Side-chain replacements in an antibody Fv modelled against glycine cleavage system H protein

The target was the glycine cleavage system H protein from Alphaproteobacteria.

Target sequence: MSIVRFNDNHQWVRLDGSEAVVGITDYAQTQLGEIVHVDLPQVGKRVEQAREVAAIESVKVANELLAPLSGEVTGVNTALNDDPAKINGDPMGKGWLFKLRLADAKEFDALLDEEAYKRFVNALGTTNL

Starting heavy (HC) and light (LC) variable domains, each numbered sequentially: VH: EVQLQESGPGLVKPSETLSLTCTVSGDSISKYIWNWIRQPPGRALEWMGYILDNGRTDYSLSLRSRITISRDTSKNQYSLRLSSVTAADTAMYYCALRPTVSRKKIYWGQGTTVTVSS VL: DIVLTQSPSSLSASVGDRVTITCRASESLIILINNYLHWFQQKPGKAPKLLIYLASKLQSGVPSRFSGSGSGTDFTLTISSLQPEDFATYYCQQLYEMKFTFGQGTKLEIK

The two are predicted to dock like this:
Amino acid sequence: MSIVRFNDNHQWVRLDGSEAVVGITDYAQTQLGEIVHVDLPQVGKRVEQAREVAAIESVKVANELLAPLSGEVTGVNTALNDDPAKINGDPMGKGWLFKLRLADAKEFDALLDEEAYKRFVNALGTTNL
Amino acid sequence: EVQLQESGPGLVKPSETLSLTCTVSGDSISKYIWNWIRQPPGRALEWMGYILDNGRTDYSLSLRSRITISRDTSKNQYSLRLSSVTAADTAMYYCALRPTVSRKKIYWGQGTTVTVSS
Amino acid sequence: DIVLTQSPSSLSASVGDRVTITCRASESLIILINNYLHWFQQKPGKAPKLLIYLASKLQSGVPSRFSGSGSGTDFTLTISSLQPEDFATYYCQQLYEMKFTFGQGTKLEIK
Repeated sequence: MSIVRFNDNHQWVRLDGSEAVVGITDYAQTQLGEIVHVDLPQVGKRVEQAREVAAIESVKVANELLAPLSGEVTGVNTALNDDPAKINGDPMGKGWLFKLRLADAKEFDALLDEEAYKRFVNALGTTNL
Repeated sequence: EVQLQESGPGLVKPSETLSLTCTVSGDSISKYIWNWIRQPPGRALEWMGYILDNGRTDYSLSLRSRITISRDTSKNQYSLRLSSVTAADTAMYYCALRPTVSRKKIYWGQGTTVTVSS
Repeated sequence: DIVLTQSPSSLSASVGDRVTITCRASESLIILINNYLHWFQQKPGKAPKLLIYLASKLQSGVPSRFSGSGSGTDFTLTISSLQPEDFATYYCQQLYEMKFTFGQGTKLEIK
């Protein structure tokens, strides 16, 4: 029913019709460590692909989150304001960040499928040799 | 624009407590990592500790037994206390704010000199 | 704790020279796609000023003669054509577990 794709900034996007749900991958939450704060966008904000839309802070670093796709913010996960560690525990489920109504379906088609994302992540490990 | 002002006594006697306050203008203090950093004369910058918006603190290992950082959101201020000071604590003291969600902006105070002397 | 080691500790150069300052970290500063290494300039009696963030990104308002490079454990700050106002001490800095770890500094004197 829904389709999940990824980008090279370690975000996942689950598309159901024109609604995209966005979060960070399990690899990303593992690398960041314990998430202590998130800064979510306002509902109704229009965003352009690759422009800053949110931010996430772990015990290690603060990280800007760029919009994976162009669109309008239609929802945010307010549970993360009180319990940002949901991102660590369930990054692809309860740890979702925000929802977009897509402006351009071609942007989603250009994202990585799961196999391509796995290859991308594996290549990062080989560059650490 | 966010501006920071350190204040407190410029002279502290040995064995007493150094106490400084950082006052923020132009913003609420609720969304920053609040740091104290010092620089002894002619020496490198030394990070002392931070306090988060939820009150969680962490301190440098060398200072941990003597340092307390606290904040008062109603006064848009945060404070440093360093107990049992010696001449080695003579330095320029800076407050520095890092927005919790931005790695690009670090707001520094102008600094205040504290001398530990009899 | 991460240790940042700068080289050289001091140097003298002439206006117009290309200057290179290095910073070596005791462990990799890569988290996800970013290198968490920053460069600051400090003039006497002034607070440090951010020049370069995330190893290579130029802070707004900083002249383009400043650039940063490197990855992992080895980083370089370059001034492509030294100006009289570049007399200062330069620090590399990283944020580890929200701590500010600084290098020992590099003092640059203009002849």

All structures and binding effects described here were predicted by computation, not measured.

The first variant carried HC L52Y in CDR-H2, and the modelled interface improved. The leucine had made no steady contact, whereas the tyrosine packed against target V36. HC V101 also gained packing on target I56 and a backbone hydrogen bond to target E57. The longer aromatic side chain probably reached a surface that leucine could not. This variant became the best design so far.

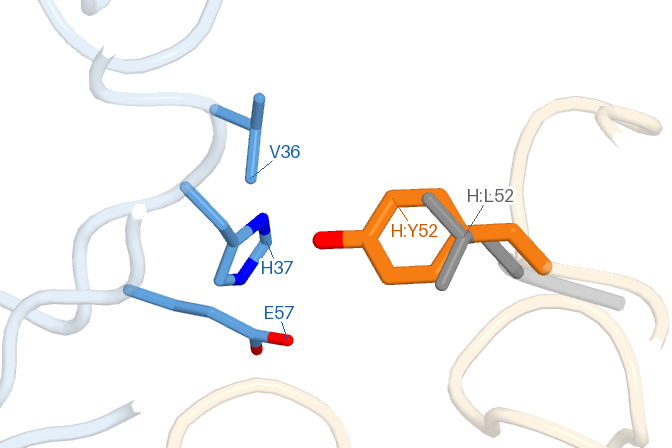
HC L52Y beside target V36, H37 and E57, with the old side chain in gray, the new one in orange and target residues in blue. Here and below, any dashes link polar atoms that lie close in one sampled model; a bond that most other predictions lack is treated as absent in the text.

With HC Y52N and LC L32N, predicted binding was greatly reduced. No reliable pose emerged, so new contacts could not be read. LC L32, in CDR-L1, had nestled among target H10, Y27, A28, Q31 and L32, and HC Y52 had covered target V36. Small polar asparagines plausibly suited neither patch, although their effects could not be separated. The pair was dropped.

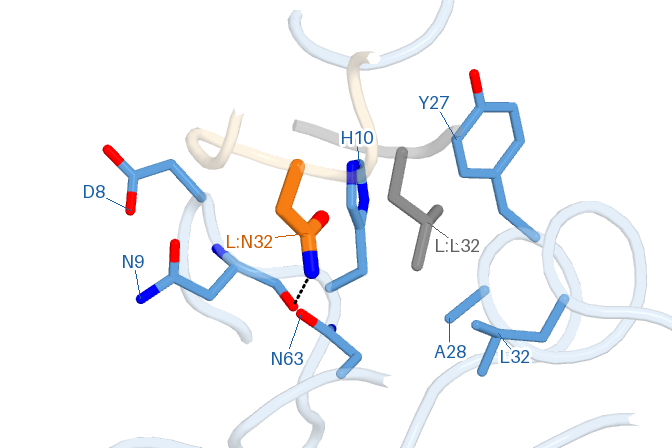
LC L32N with target D8, N9, H10, Y27, A28, L32 and N63.

HC D53Y, in CDR-H2, gave lower predicted affinity. The aspartate had lacked a steady partner, and the tyrosine packed on target V36. HC Y52 gained contact with target V59 and HC R98 bonded to the backbone of target S58 and V59, while HC R103 left target A62. These mostly added contacts did not explain the decline, and the aspartate was retained.

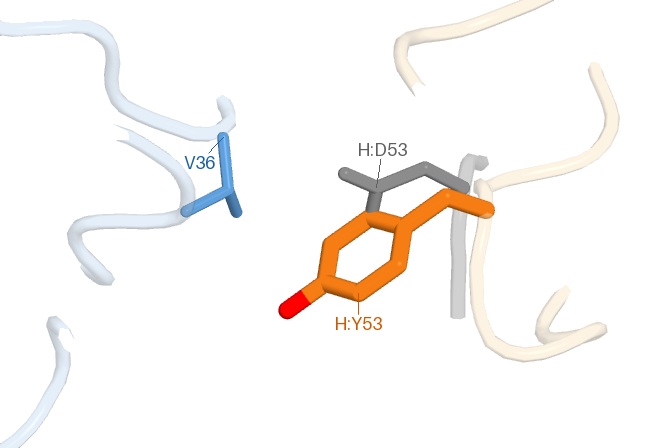
HC D53Y near target V36, with the old binder laid onto the new pose.

Replacing two CDR-L3 residues, LC L95S and M98Y, improved predicted binding. Position 95 only grazed the target before and after. The methionine had rested on target E57 and V59, whereas the tyrosine lay along target V59, K60 and V61 and hydrogen-bonded to the backbone of S58 and V61. HC Y52 gained a hydrogen bond to target E57 and LC Y96 met target K60, though HC V101 and LC I31 lost some packing. Bonding to the loop's backbone may have contributed, but neither replacement was tested alone. Both were carried forward.

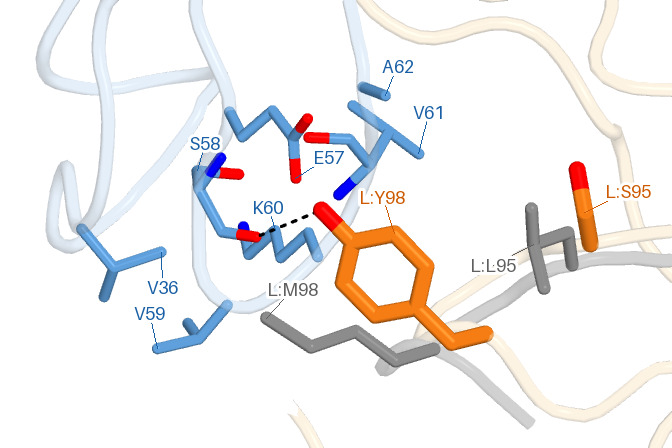
LC M98Y and L95S with target V36, E57, S58, V59, K60, V61 and A62.

The modelled interface deteriorated sharply with HC R103V and LC Y98V. In CDR-H3, the valine packed on target A62, where the arginine by then had no steady contact. LC V98, however, only brushed target S58, V59 and K60, and LC Y96 lost its packing on target K60. A short side chain unable to hydrogen-bond was a plausible liability at LC 98, though the pairing left this uncertain. Neither replacement was kept.

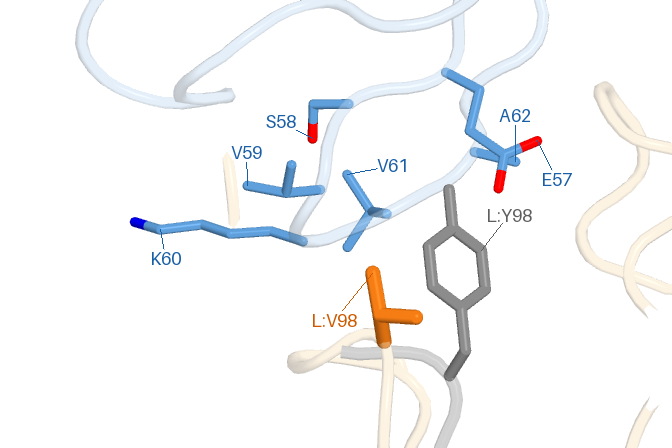
LC Y98V with target E57, S58, V59, K60, V61 and A62.

HC Y52L together with LC Y96F left predicted binding essentially unchanged. The leucine gave up the tyrosine's contacts with target V36 and E57, while the phenylalanine packed on target V61 instead of K60. Since tyrosine at HC 52 had earlier been favored, a loss there may have been offset in the LC, or the position may have come to matter less. The best design so far stood.

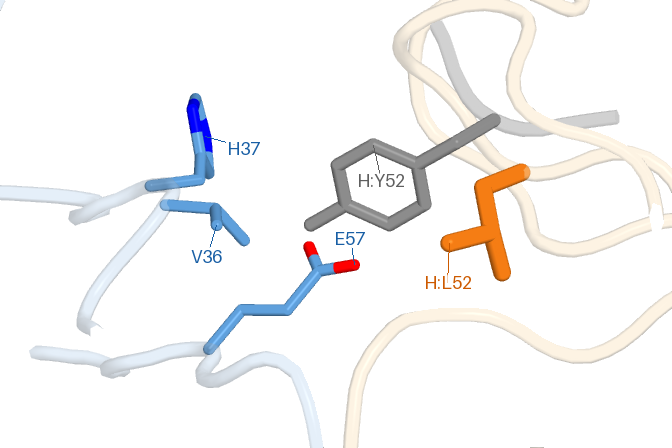
HC Y52L with target V36, H37 and E57.

The combination of HC R56N and LC Y96W was expected neither to help nor to hurt appreciably. The CDR-H2 arginine had only skimmed target V36 and V59, and the asparagine found no steady partner. The tryptophan touched target K60 more lightly than the tyrosine had. LC I31 gained packing on target Q31 and K60, while HC Y52 lost target V36. These exchanges apparently balanced, and the variant was set aside.

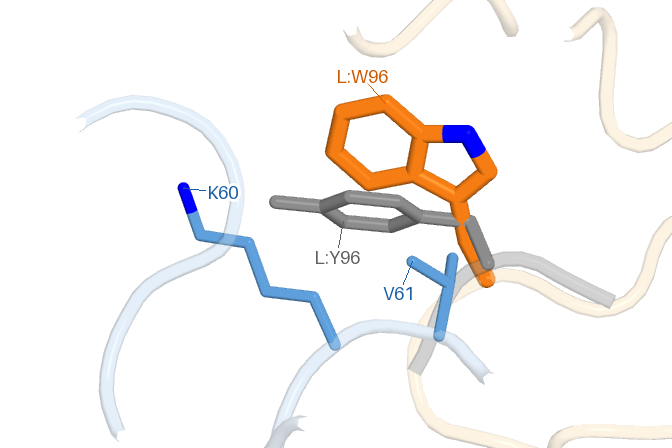
LC Y96W with target K60 and V61.

For the framework replacement LC Y53K, predicted affinity was much lower. The lysine formed a salt bridge with target E64, which the tyrosine had scarcely reached. Elsewhere, HC Y52 lost target V36 and E57, and LC Y96 lost target K60. The tyrosine may have supported the arrangement of the binding loops in a way that a charge pair could not replace, and it was retained.

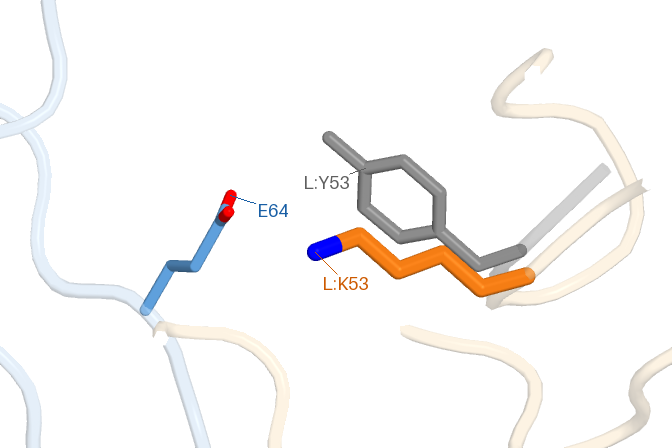
LC Y53K with target E64.

LC Y96V and Y98N together raised predicted affinity. The valine only grazed target K60 and V61. The asparagine gave up the tyrosine's packing but hydrogen-bonded to the backbone of target S58 and V59, and its own backbone paired with that of target K60. HC V101 gained packing on target H37, I56 and E57. The smaller residues perhaps allowed a closer fit while preserving polar contact with the loop. This became the best design so far.

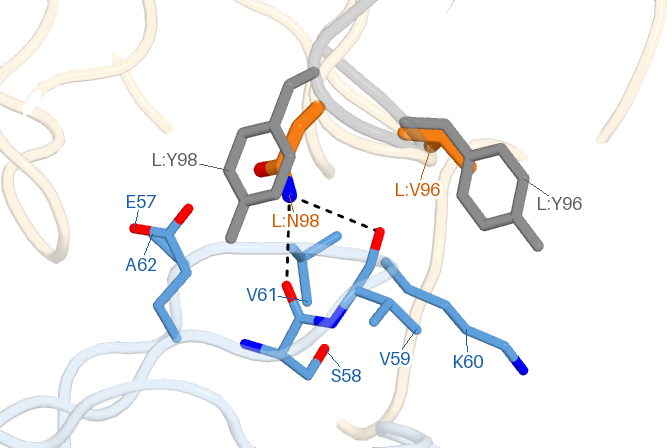
LC Y98N and Y96V with target E57, S58, V59, K60, V61 and A62.

Predicted binding improved with HC W34V in CDR-H1. Neither residue made steady contact with the target, so the effect was presumably indirect. HC V101 gained packing on target V38 and LC N98 on target V61, while HC Y52 lost target V36 and LC Y36 lost a hydrogen bond to the backbone of target A62. These mixed changes offered no clear explanation. The valine was carried forward.

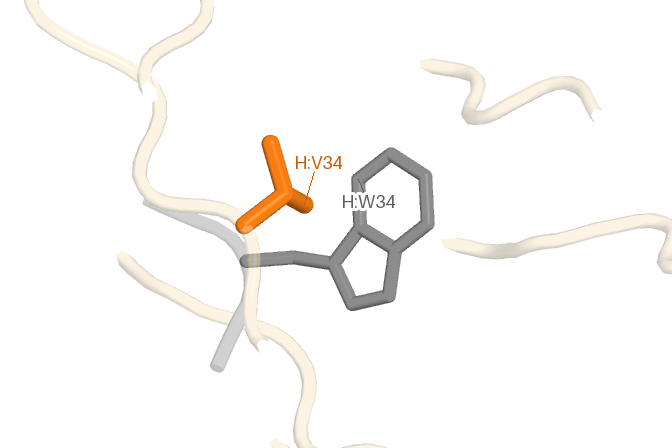
HC W34V, with no target residue close enough to be drawn.

A variant bearing LC I33V and N98Y was expected to hurt binding. The CDR-L1 isoleucine had packed on target N9, whereas the shorter valine only brushed target D8, N9 and H10. The tyrosine still bonded to the target loop's backbone, but without the asparagine's main-chain pairing with target K60. HC D53 and T100 lost target H37, and HC V101 lost target V38. Either replacement might have disturbed the fit, and both were discarded.

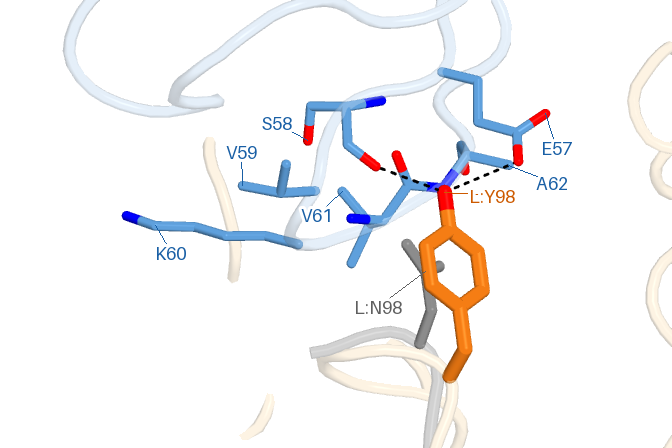
LC N98Y with target E57, S58, V59, K60, V61 and A62.

When LC L32I was combined with LC E97M, the modelled interface deteriorated. The isoleucine kept most of the leucine's contacts but missed target Y27. The CDR-L3 methionine preserved the backbone hydrogen bond to target K60 and added packing there, and LC N98 bonded to the backbone of target A62. Altered branching at LC 32 or the loss of an acid near a lysine could have been responsible. The best design so far was unaltered.

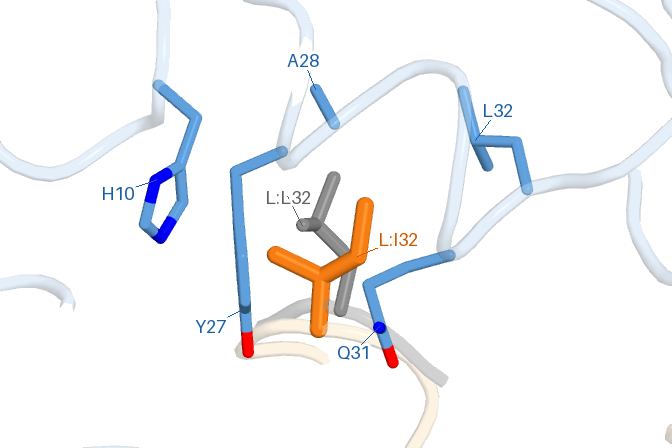
LC L32I with target H10, Y27, A28, Q31 and L32.

HC R103L gave higher predicted affinity and was kept. The arginine had only lightly touched target A62, whereas the leucine packed against it, although HC V101 lost its packing on target E57. A nonpolar side chain probably suited the alanine's methyl group better. This suggested that the earlier decline with HC R103V owed more to its partner, LC Y98V.

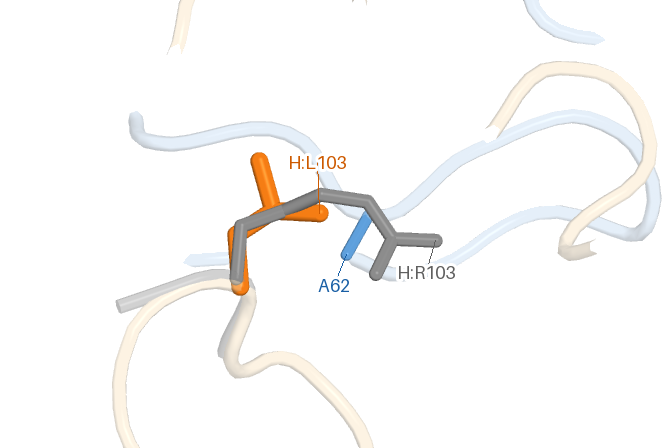
HC R103L with target A62.

Predicted binding was reduced by HC Y52H with LC S95W. The histidine still hydrogen-bonded to target E57 but no longer packed on target V36, and the tryptophan, like the serine, hardly met target K60. HC R98 lost its salt bridge to target E57, and HC D53 and T100 lost target H37. New contacts from HC K31, HC T100 and LC I31 apparently did not compensate, and neither replacement was adopted.

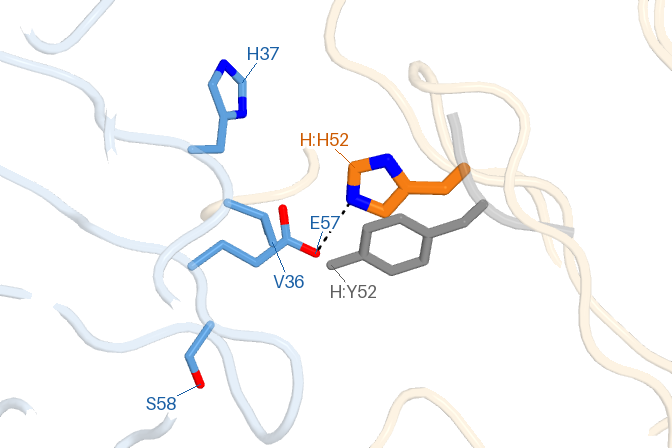
HC Y52H with target V36, H37, E57 and S58.

The best design overall carried HC W34V, L52Y and R103L with LC L95S, Y96V and M98N. Its predicted binding was greatly improved over the start, and its interface was modelled with confidence.

Its sequences were: VH: EVQLQESGPGLVKPSETLSLTCTVSGDSISKYIVNWIRQPPGRALEWMGYIYDNGRTDYSLSLRSRITISRDTSKNQYSLRLSSVTAADTAMYYCALRPTVSLKKIYWGQGTTVTVSS VL: DIVLTQSPSSLSASVGDRVTITCRASESLIILINNYLHWFQQKPGKAPKLLIYLASKLQSGVPSRFSGSGSGTDFTLTISSLQPEDFATYYCQQSVENKFTFGQGTKLEIK

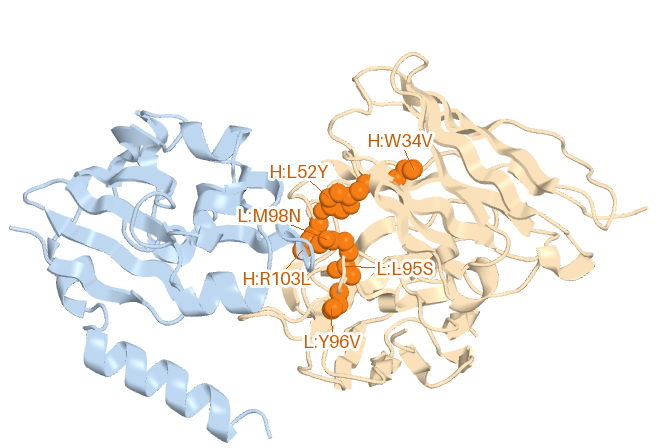
The whole final complex, with the target in pale blue, the binder in pale orange and side chains that differ from the start as orange spheres.

On the HC, the predictions favored tyrosine at 52, spanning target V36 and E57, and leucine at 103 against target A62. Much of the interface rested on unchanged residues: HC V101 packed on target H37, V38, D39, A55 and I56, HC D53 and T100 met target H37, and HC R98 paired with target E57. HC K104 and LC K57 supplied positive charge near target E64.

On the LC, the predictions favored leucine at 32, in the patch around target Y27, and a hydrogen-bonding side chain at 98 for the backbone of the target S58–V61 loop, preferably asparagine alongside small residues at LC 95 and 96. LC N34 and Y36 hydrogen-bonded to target N63. The models argued against HC D53Y and LC Y53K, despite the contacts these added, and, on the weaker evidence of paired replacements, against asparagine or isoleucine at LC 32, valine at LC 98, and asparagine or histidine at HC 52.